# Side-chain edits in a minibinder against a bacterial CoA-binding domain-containing protein

The target was a bacterial CoA-binding domain-containing protein.

Target sequence: MQTETSSFIAILGISDNEDRYSYKAYKKLLENGYKNLIGITPKNISLPAIETVKTLAEIKKPIHTLTIYLSHDKLDDLTESIIKLSPKRIIFNPGTENEKLIKKVTSHNIEIIRGCTLVLLSTDQF

Starting binder sequence: LEETIRFLRTQVRDEEERRLLERMIREFRQIIRDMDAANARVARGEADEDEFEYWDREWVIYLLRTLVLRRLRQLRASR

Predicted complex (target, then binder):
């Protein structure tokens, strides 16, 4: 079952560098009709059609999907913020799998996907 | 990759499925090219702090095969 295009999608680790997977995911999400995008990065960046914030705590919308584009070792400090955000599901893209975080979010009824957001979108499985 | 693509091409049943598959294949080739380029930058020590290795090439190809087959089954079920 494919995620409704009206859903809010958060991209943790959004980048304005076109060579980064987070940027490619943002573009492919737009191409697939997902217009309610929020990117999280400490950098001062501006990209079309996506709101950017510096912290997860600044997100005030109910998030359906959090897709993670931070290396697994950068997630330890974000665990409580992710739990508080309480998305319906989290996509751990390759290289982002943090087993401590995965155990914790699973205990809070958050669905996890060990996958690849770009492949999910390309196969209409997002 | 090419072996997986050959296999997937044997699985389509009609022109609609073939068009869908060929679109997915074009996108997958780009994903793999981007992954190979990123992994090469990491291996050369040229990646910056926000680029990390997307190195499990065989896992991504396995995921691709699995999801393509699922997508074809969904198309068949919707007709």
């Amino acid at each position: 079952m494919q995620t409704e295009t009206s859903s809010f999608i958060a991209i943790l680790g959004i980048s304005d560098n076109e060579d980064r997977y987070s940027y490619k995911a943002y573009k492919k999400l737009l191409e697939n009709g997902y217009k309610n995008l929020i990117g999280i990065t400490p950098k001062n960046i501006s990209l079309p059609a996506i709101e950017t914030v510096k912290t997860l705590a600044e997100i005030k919308k109910p998030i359906h999907t959090l897709t993670i584009y931070l290396s697994h070792d950068k997630l330890d400090d974000l665990t409580e913020s992710i739990i508080k955000l309480s998305p319906k599901r989290i996509i751990f893209n390759p290289g982002t799998e943090n087993e401590k975080l995965i155990k914790k979010v699973t205990s809070h009824n958050i669905e996890i996907i060990r996958g690849c957001t770009l492949v999910l979108l390309s196969t209409d499985q997002f | 990759l090419e072996e997986t693509i050959r296999f997937l091409r044997t699985q389509v049943r009609d022109e609609e499925e073939r068009r869908l598959l060929e679109r997915m294949i074009r996108e997958f080739r780009q994903i793999i090219r981007d992954m190979d380029a990123a992994n090469a930058r990491v291996a050369r020590g040229e990646a910056d702090e926000d680029e990390f290795e997307y190195w499990d090439r065989e896992w991504v190809i396995y995921l691709l095969r699995t999801l393509v087959l699922r997508r074809l089954r969904q198309l068949r079920a919707s007709r």

All structures and outcomes described here were predicted computationally, and none was measured.

## Mutant 1

E27Y + L63S ranked far worse than the starting design, which remained the baseline. In the binder's second helix, tyrosine 27 kept a hydrogen bond to target S122 but lost the salt bridge to target K28. In the third helix, serine 63 exchanged packing against target G115, C116 and V119 for a hydrogen bond to the R114 backbone. The binder also shifted position, so the loss could not be traced to one contact.

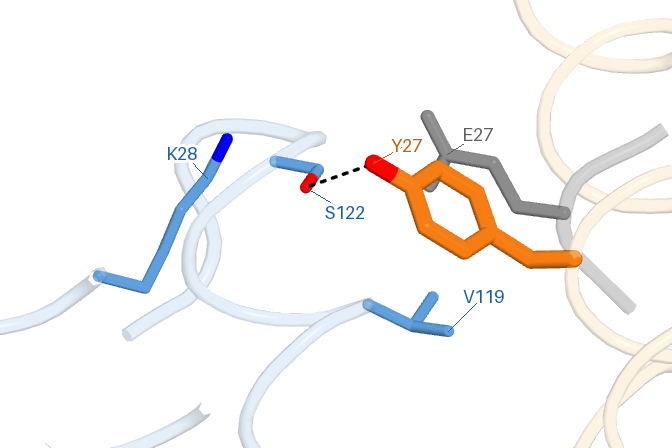
E27Y near target K28, V119 and S122, with the old binder laid onto the new pose (old side chain gray, new orange, target residues blue). In every panel, a dashed line is a polar contact in that particular model; the text counts only contacts that most of the models share.

## Mutant 2

F28Q + L63Y left the ranking about the same and was not kept. Binder residue 28 traded packing against target T123 for a hydrogen bond to S122. Tyrosine 63 covered the same target patch as leucine, suggesting that either large side chain could serve there.

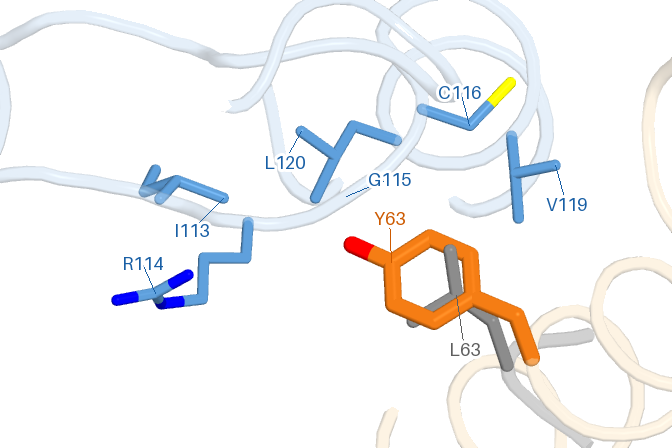
L63Y beside target G115, C116 and V119.

## Mutant 3

With E53N + Y54T, the modelled interaction got stronger, and both edits entered the baseline. Both lay in the binder loop between the second and third helices. Residue 53 only grazed the target near G95, before and after, while residue 54 made no lasting contact. Binder D50 gained packing against target R20, but the contacts offered little explanation for the gain.

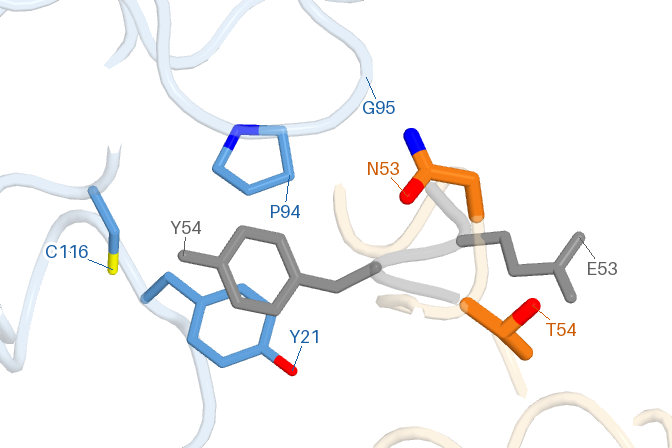
E53N + Y54T with target Y21, P94, G95 and C116.

## Mutant 4

L20Y + R41H was computed to be highly unfavorable and was discarded. In the baseline's second helix, L20 had only brushed target D124, while R41 lay against target D19, near the like charge of R20. The mutant could not be placed reliably on the target, so its contacts could not be interpreted.

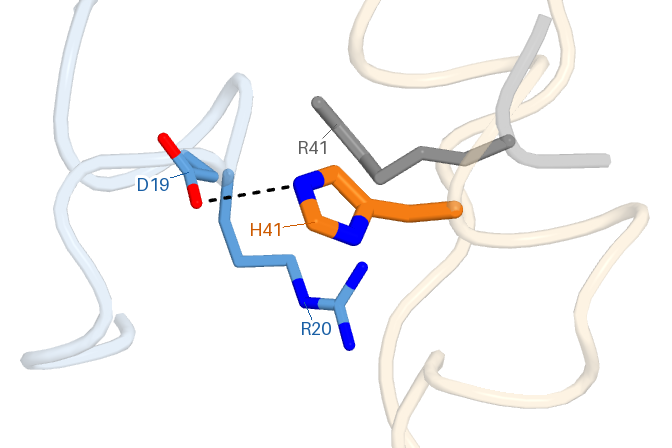
R41H with target D19 and R20.

## Mutant 5

D34W + W55V + L67S ranked about level with the baseline, which was retained. Binder W34 gave up the salt bridge to target K24 but lay against K24 and L118. The smaller valine 55 still met target Y21 and P94, though not C116. Serine 67 lost target L120 and Q125 while hydrogen bonding to T123. Gains and losses may have cancelled.

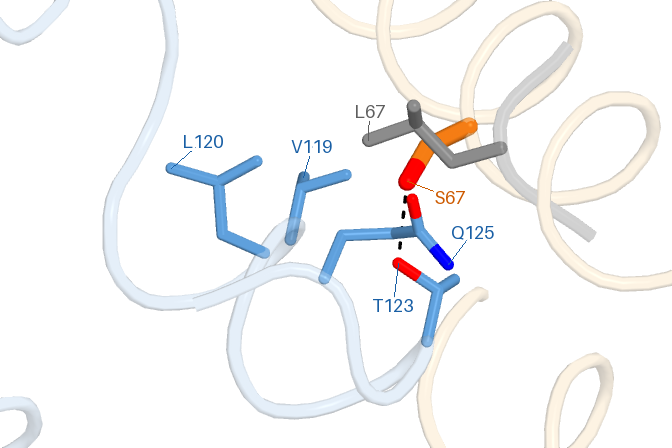
L67S among target V119, L120, T123 and Q125.

## Mutant 6

R23K + M24Q + N53Q weakened the modelled interaction and was set aside. Binder R23 had bonded to the target S122 backbone and paired with D124; lysine did neither, perhaps for lack of arginine's reach and forked head. Glutamine 24 loosened the packing against target T123. New contacts from glutamine 53 to target Y21 and P94 apparently did not compensate.

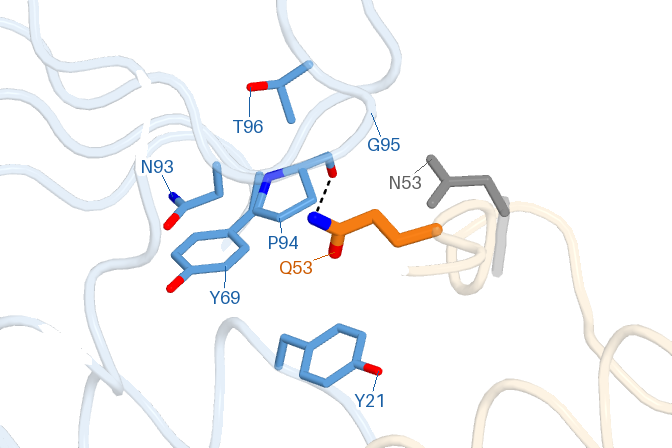
N53Q near target Y21, P94 and G95.

## Mutant 7

I31N + F52N was computed to be roughly neutral, and the baseline stood. Binder residue 31 exchanged hydrophobic contact with target L118 and V119 for a hydrogen bond to S122. Binder F52 had spread across target Y69, L70, S71, G95 and T96, whereas asparagine met only G95. New contacts elsewhere, including binder A38 against target Y21, may have offset the lost packing.

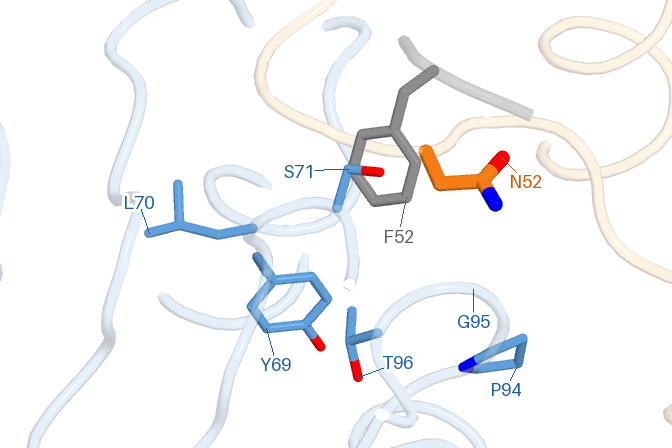
F52N beside target Y69, L70, S71, G95 and T96.

## Mutant 8

The ranking hardly moved with D48G + E51I + F52S, which was not adopted. Binder residues 48 and 51 lost their salt bridges to target R20, and serine 52 rested only against target S71. Neither those charge pairs nor the aromatic ring seemed essential in this arrangement of the loop.

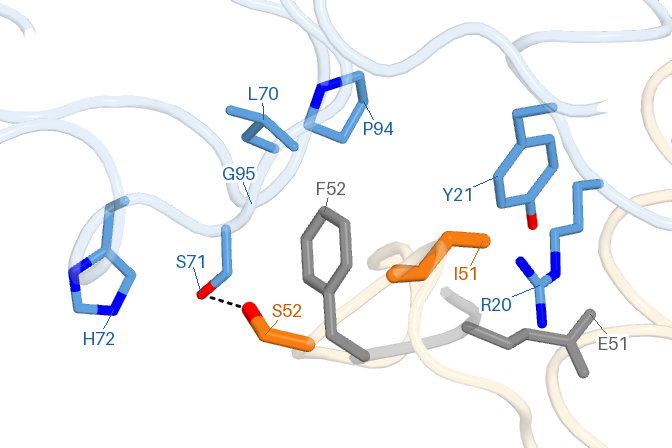
F52S + E51I with target R20, Y21, S71 and G95.

## Mutant 9

M35V + F52N + W55Y ranked better and became the baseline. Binder V35 packed against target Y21, which methionine had only skimmed, and binder A38 joined it. Asparagine 52 hydrogen bonded to the target P94 backbone, while tyrosine 55 kept target Y21 and P94 but released C116. Binder R41 gained a bond to the target D19 backbone, and binder E51 traded its salt bridge for hydrogen bonds to target Y21 and S22. F52N had brought no gain alongside I31N, so the benefit probably needed at least one of its new partners.

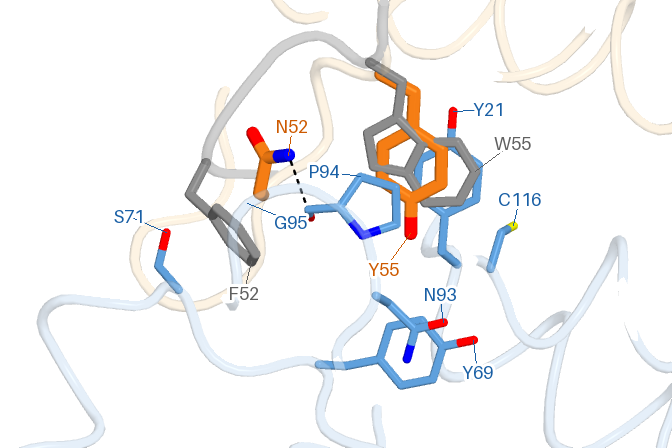
F52N + W55Y near target Y21, P94, G95 and C116.

## Mutant 10

The modelled interaction became much weaker with R41H + Y55W, and neither edit was kept. Histidine 41 lost the packing and backbone hydrogen bond to target D19. Tryptophan 55 reached further, to target C116 and L118, yet binder D50 lost its backbone bond to target S71, and binder E51 its packing against target Y21 and Y69. R41H had now appeared in two large losses, which implicated it without isolating it.

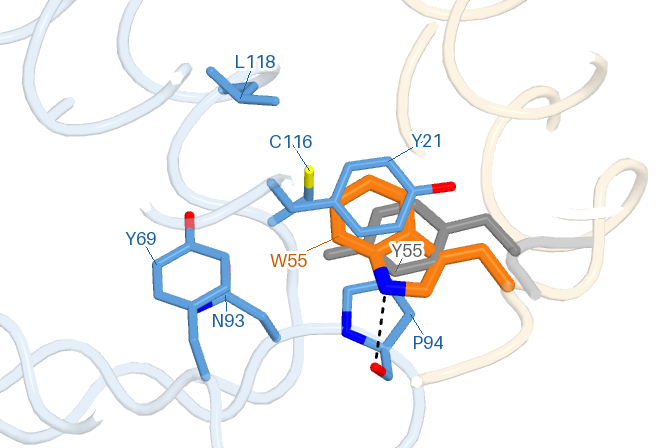
Y55W among target Y21, P94, C116 and L118.

## Mutant 11

A38R + Y55F + L64F ranked about the same, leaving the baseline in place. Arginine 38 kept contact with target Y21 but brought positive charge near R20. Phenylalanine 55 added packing against target C116, and phenylalanine 64 against T123. Binder R41 lost its bond to target D19, so that bond alone seemed unlikely to explain the R41H results.

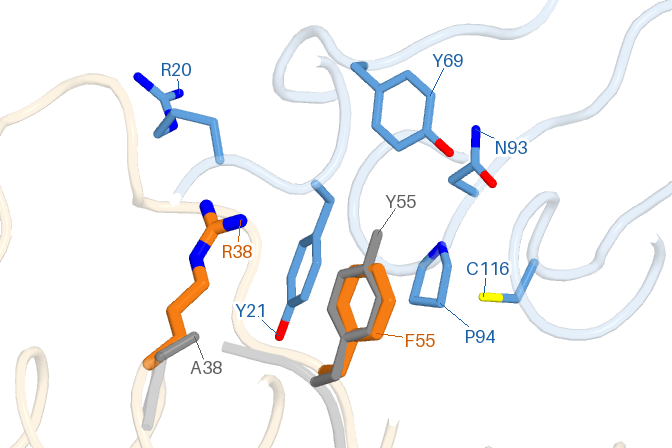
Y55F + A38R with target R20, Y21, P94 and C116.

## Mutant 12

E27A + D34G + E51V was computed to be unfavorable and was dropped. Truncating binder residues 27 and 34 removed their salt bridges to target K28 and K24. Valine 51, whose side chain cannot hydrogen bond, left target Y21 and S22 for L70, S71, G95 and T96. Removing so much negative charge opposite a basic surface was a plausible cause, although glycine may also have loosened the helix.

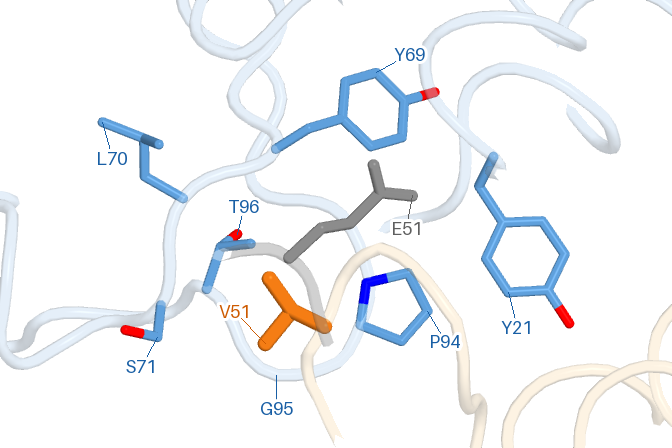
E51V near target Y21, L70, S71, G95 and T96.

## Mutant 13

E51R + L67F ranked worse, and the baseline held. Binder E51 had accepted hydrogen bonds from target Y21 and S22. Arginine could not do this and found no stable contact, possibly also being repelled by target R20. Phenylalanine 67 retained leucine's target contacts and added V119, making position 51 the likelier source of the loss.

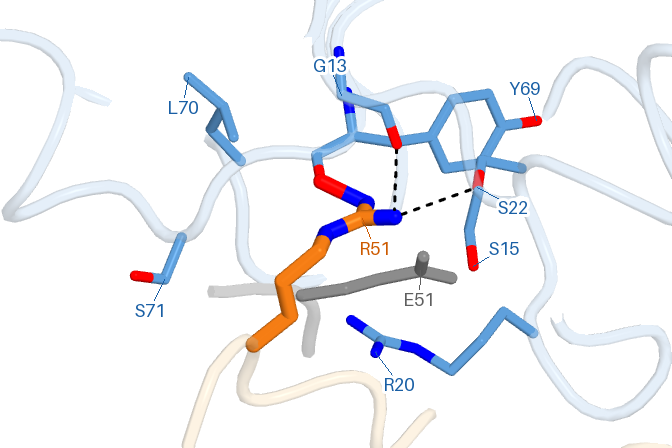
E51R beside target R20, S22 and Y69.

## Mutant 14

R23Y + E49A gave a weaker modelled interaction and was not carried forward. Tyrosine 23 lost both the salt bridge to target D124 and the bond to the S122 backbone. Binder E49 had made only glancing contact with target K74. Together with the earlier lysine variant, this pointed toward a preference for arginine at binder position 23.

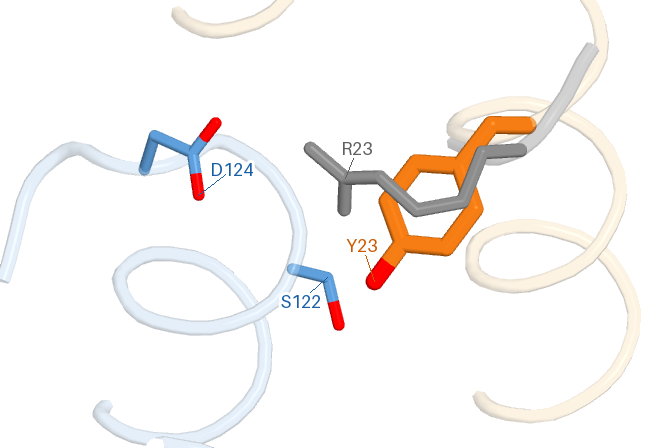
R23Y with target S122 and D124.

## Mutant 15

N53K + Q74M ranked below the baseline and was discarded. Binder residue 53 remained at the margin of the interface, but lysine introduced positive charge in the vicinity of target R20. In the third helix, methionine 74 replaced a hydrogen bond to target Q125 with simple packing. Either change could have contributed.

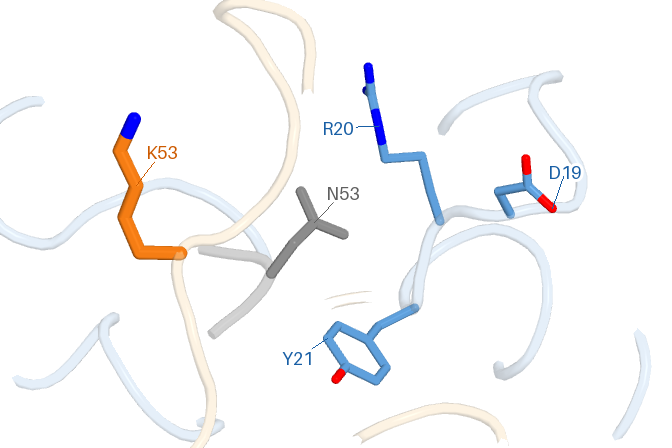
N53K near target D19, R20 and Y21.

## Mutant 16

D34M + D50E was computed to be unfavorable, so the baseline was unchanged. Methionine 34 still lay against target K24 but could not pair with its charge. Glutamate 50 formed a salt bridge to target K43 while losing the backbone bond to S71, and binder E51 lost its bond to the target S22 backbone. Since mutant 5 had tolerated losing the K24 salt bridge, the disturbed loop seemed the better explanation.

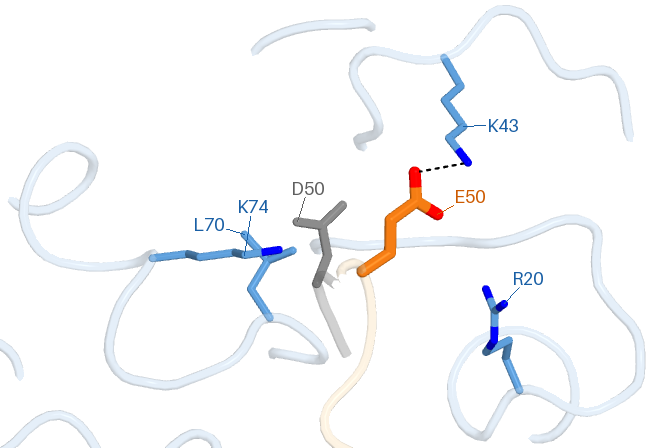
D50E among target R20, K43, L70 and K74.

## Mutant 17

N53E + L64F strengthened the modelled interaction, and the pair joined the baseline. Glutamate 53 formed a salt bridge with target R20, which asparagine had scarcely reached. The starting design's glutamate had lacked this contact, which presumably depended on the intervening edits. Phenylalanine 64 extended its packing from target V119 to T123, and the backbones of binder D50 and N52 gained bonds to target S71. L64F had also appeared in neutral mutant 11, hinting at a role for the new charge pair without proving it.

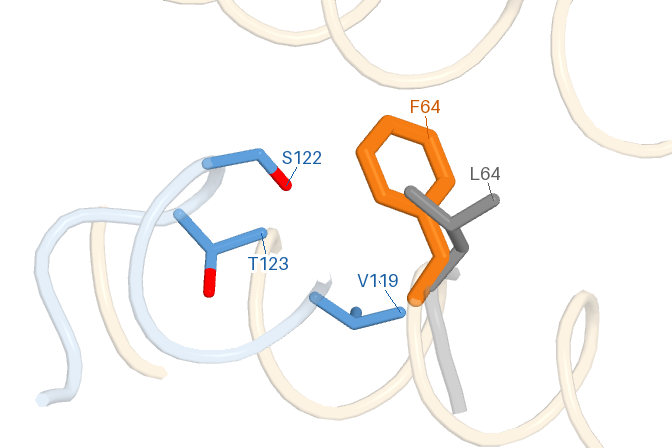
L64F beside target V119, S122 and T123.

## Mutant 18

D50Y + E51Y + R71N made no appreciable difference to the ranking and was not kept. Tyrosine 50 preserved the backbone-to-backbone bond with target S71 and added packing against P42 and L70. Tyrosine 51 lost glutamate's hydrogen bonds but lay against target G13, S15 and R20, which may have compensated. Asparagine 71 replaced a salt bridge to target D124 with hydrogen bonds to D124 and the T123 backbone.

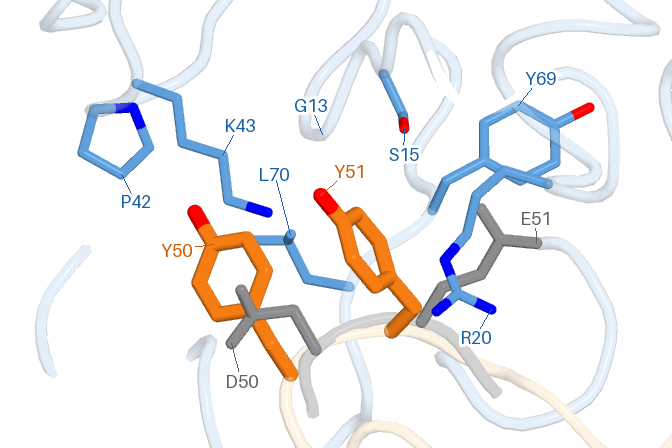
E51Y + D50Y with target G13, S15, R20, P42 and L70.

## The best design and what the predictions favored

Mutant 17 was the best design overall and ranked far better than the start. It carried M35V + F52N + Y54T + W55Y + L64F, with position 53 restored to glutamate.

Final binder sequence: LEETIRFLRTQVRDEEERRLLERMIREFRQIIRDVDAANARVARGEADEDENETYDREWVIYLFRTLVLRRLRQLRASR

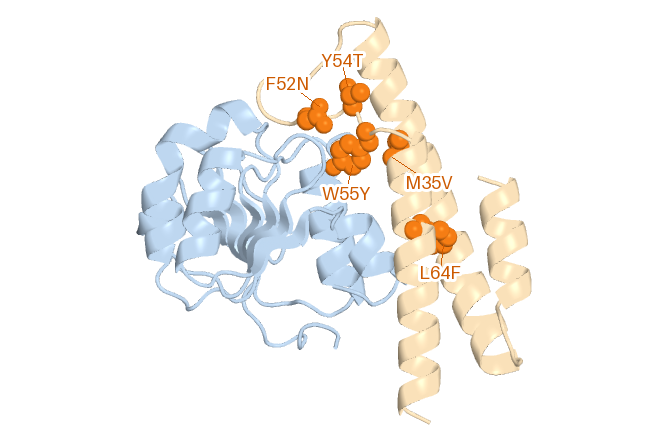
The final complex, with the target pale blue, the binder pale orange and side chains that differ from the start as orange spheres.

The final interface was predicted with confidence, although no edit was tested alone and individual preferences remained inferences. Around target L118, V119 and T123, the predictions favored hydrophobic side chains, supplied by binder M24, F28, I31, L63, F64 and L67. Polar replacements that formed hydrogen bonds were tolerated at 28, 31 and 67. Binder V35, A38 and Y55 covered target Y21.

Complementary charges were favored around this core: binder R23 opposite target D124, and acidic residues at binder 27, 34 and 53 opposite target K28, K24 and R20. The preferred binder loop held its backbone against target S71, with asparagine at 52 and glutamate at 51, where tyrosine was also tolerated.

The predictions argued most strongly against mutants containing R41H or E27Y + L63S. They also disfavored those that replaced binder R23, lengthened D50 to glutamate, stripped the acids from 27, 34 and 51 together, or placed positive charge at 51 or 53, near target R20.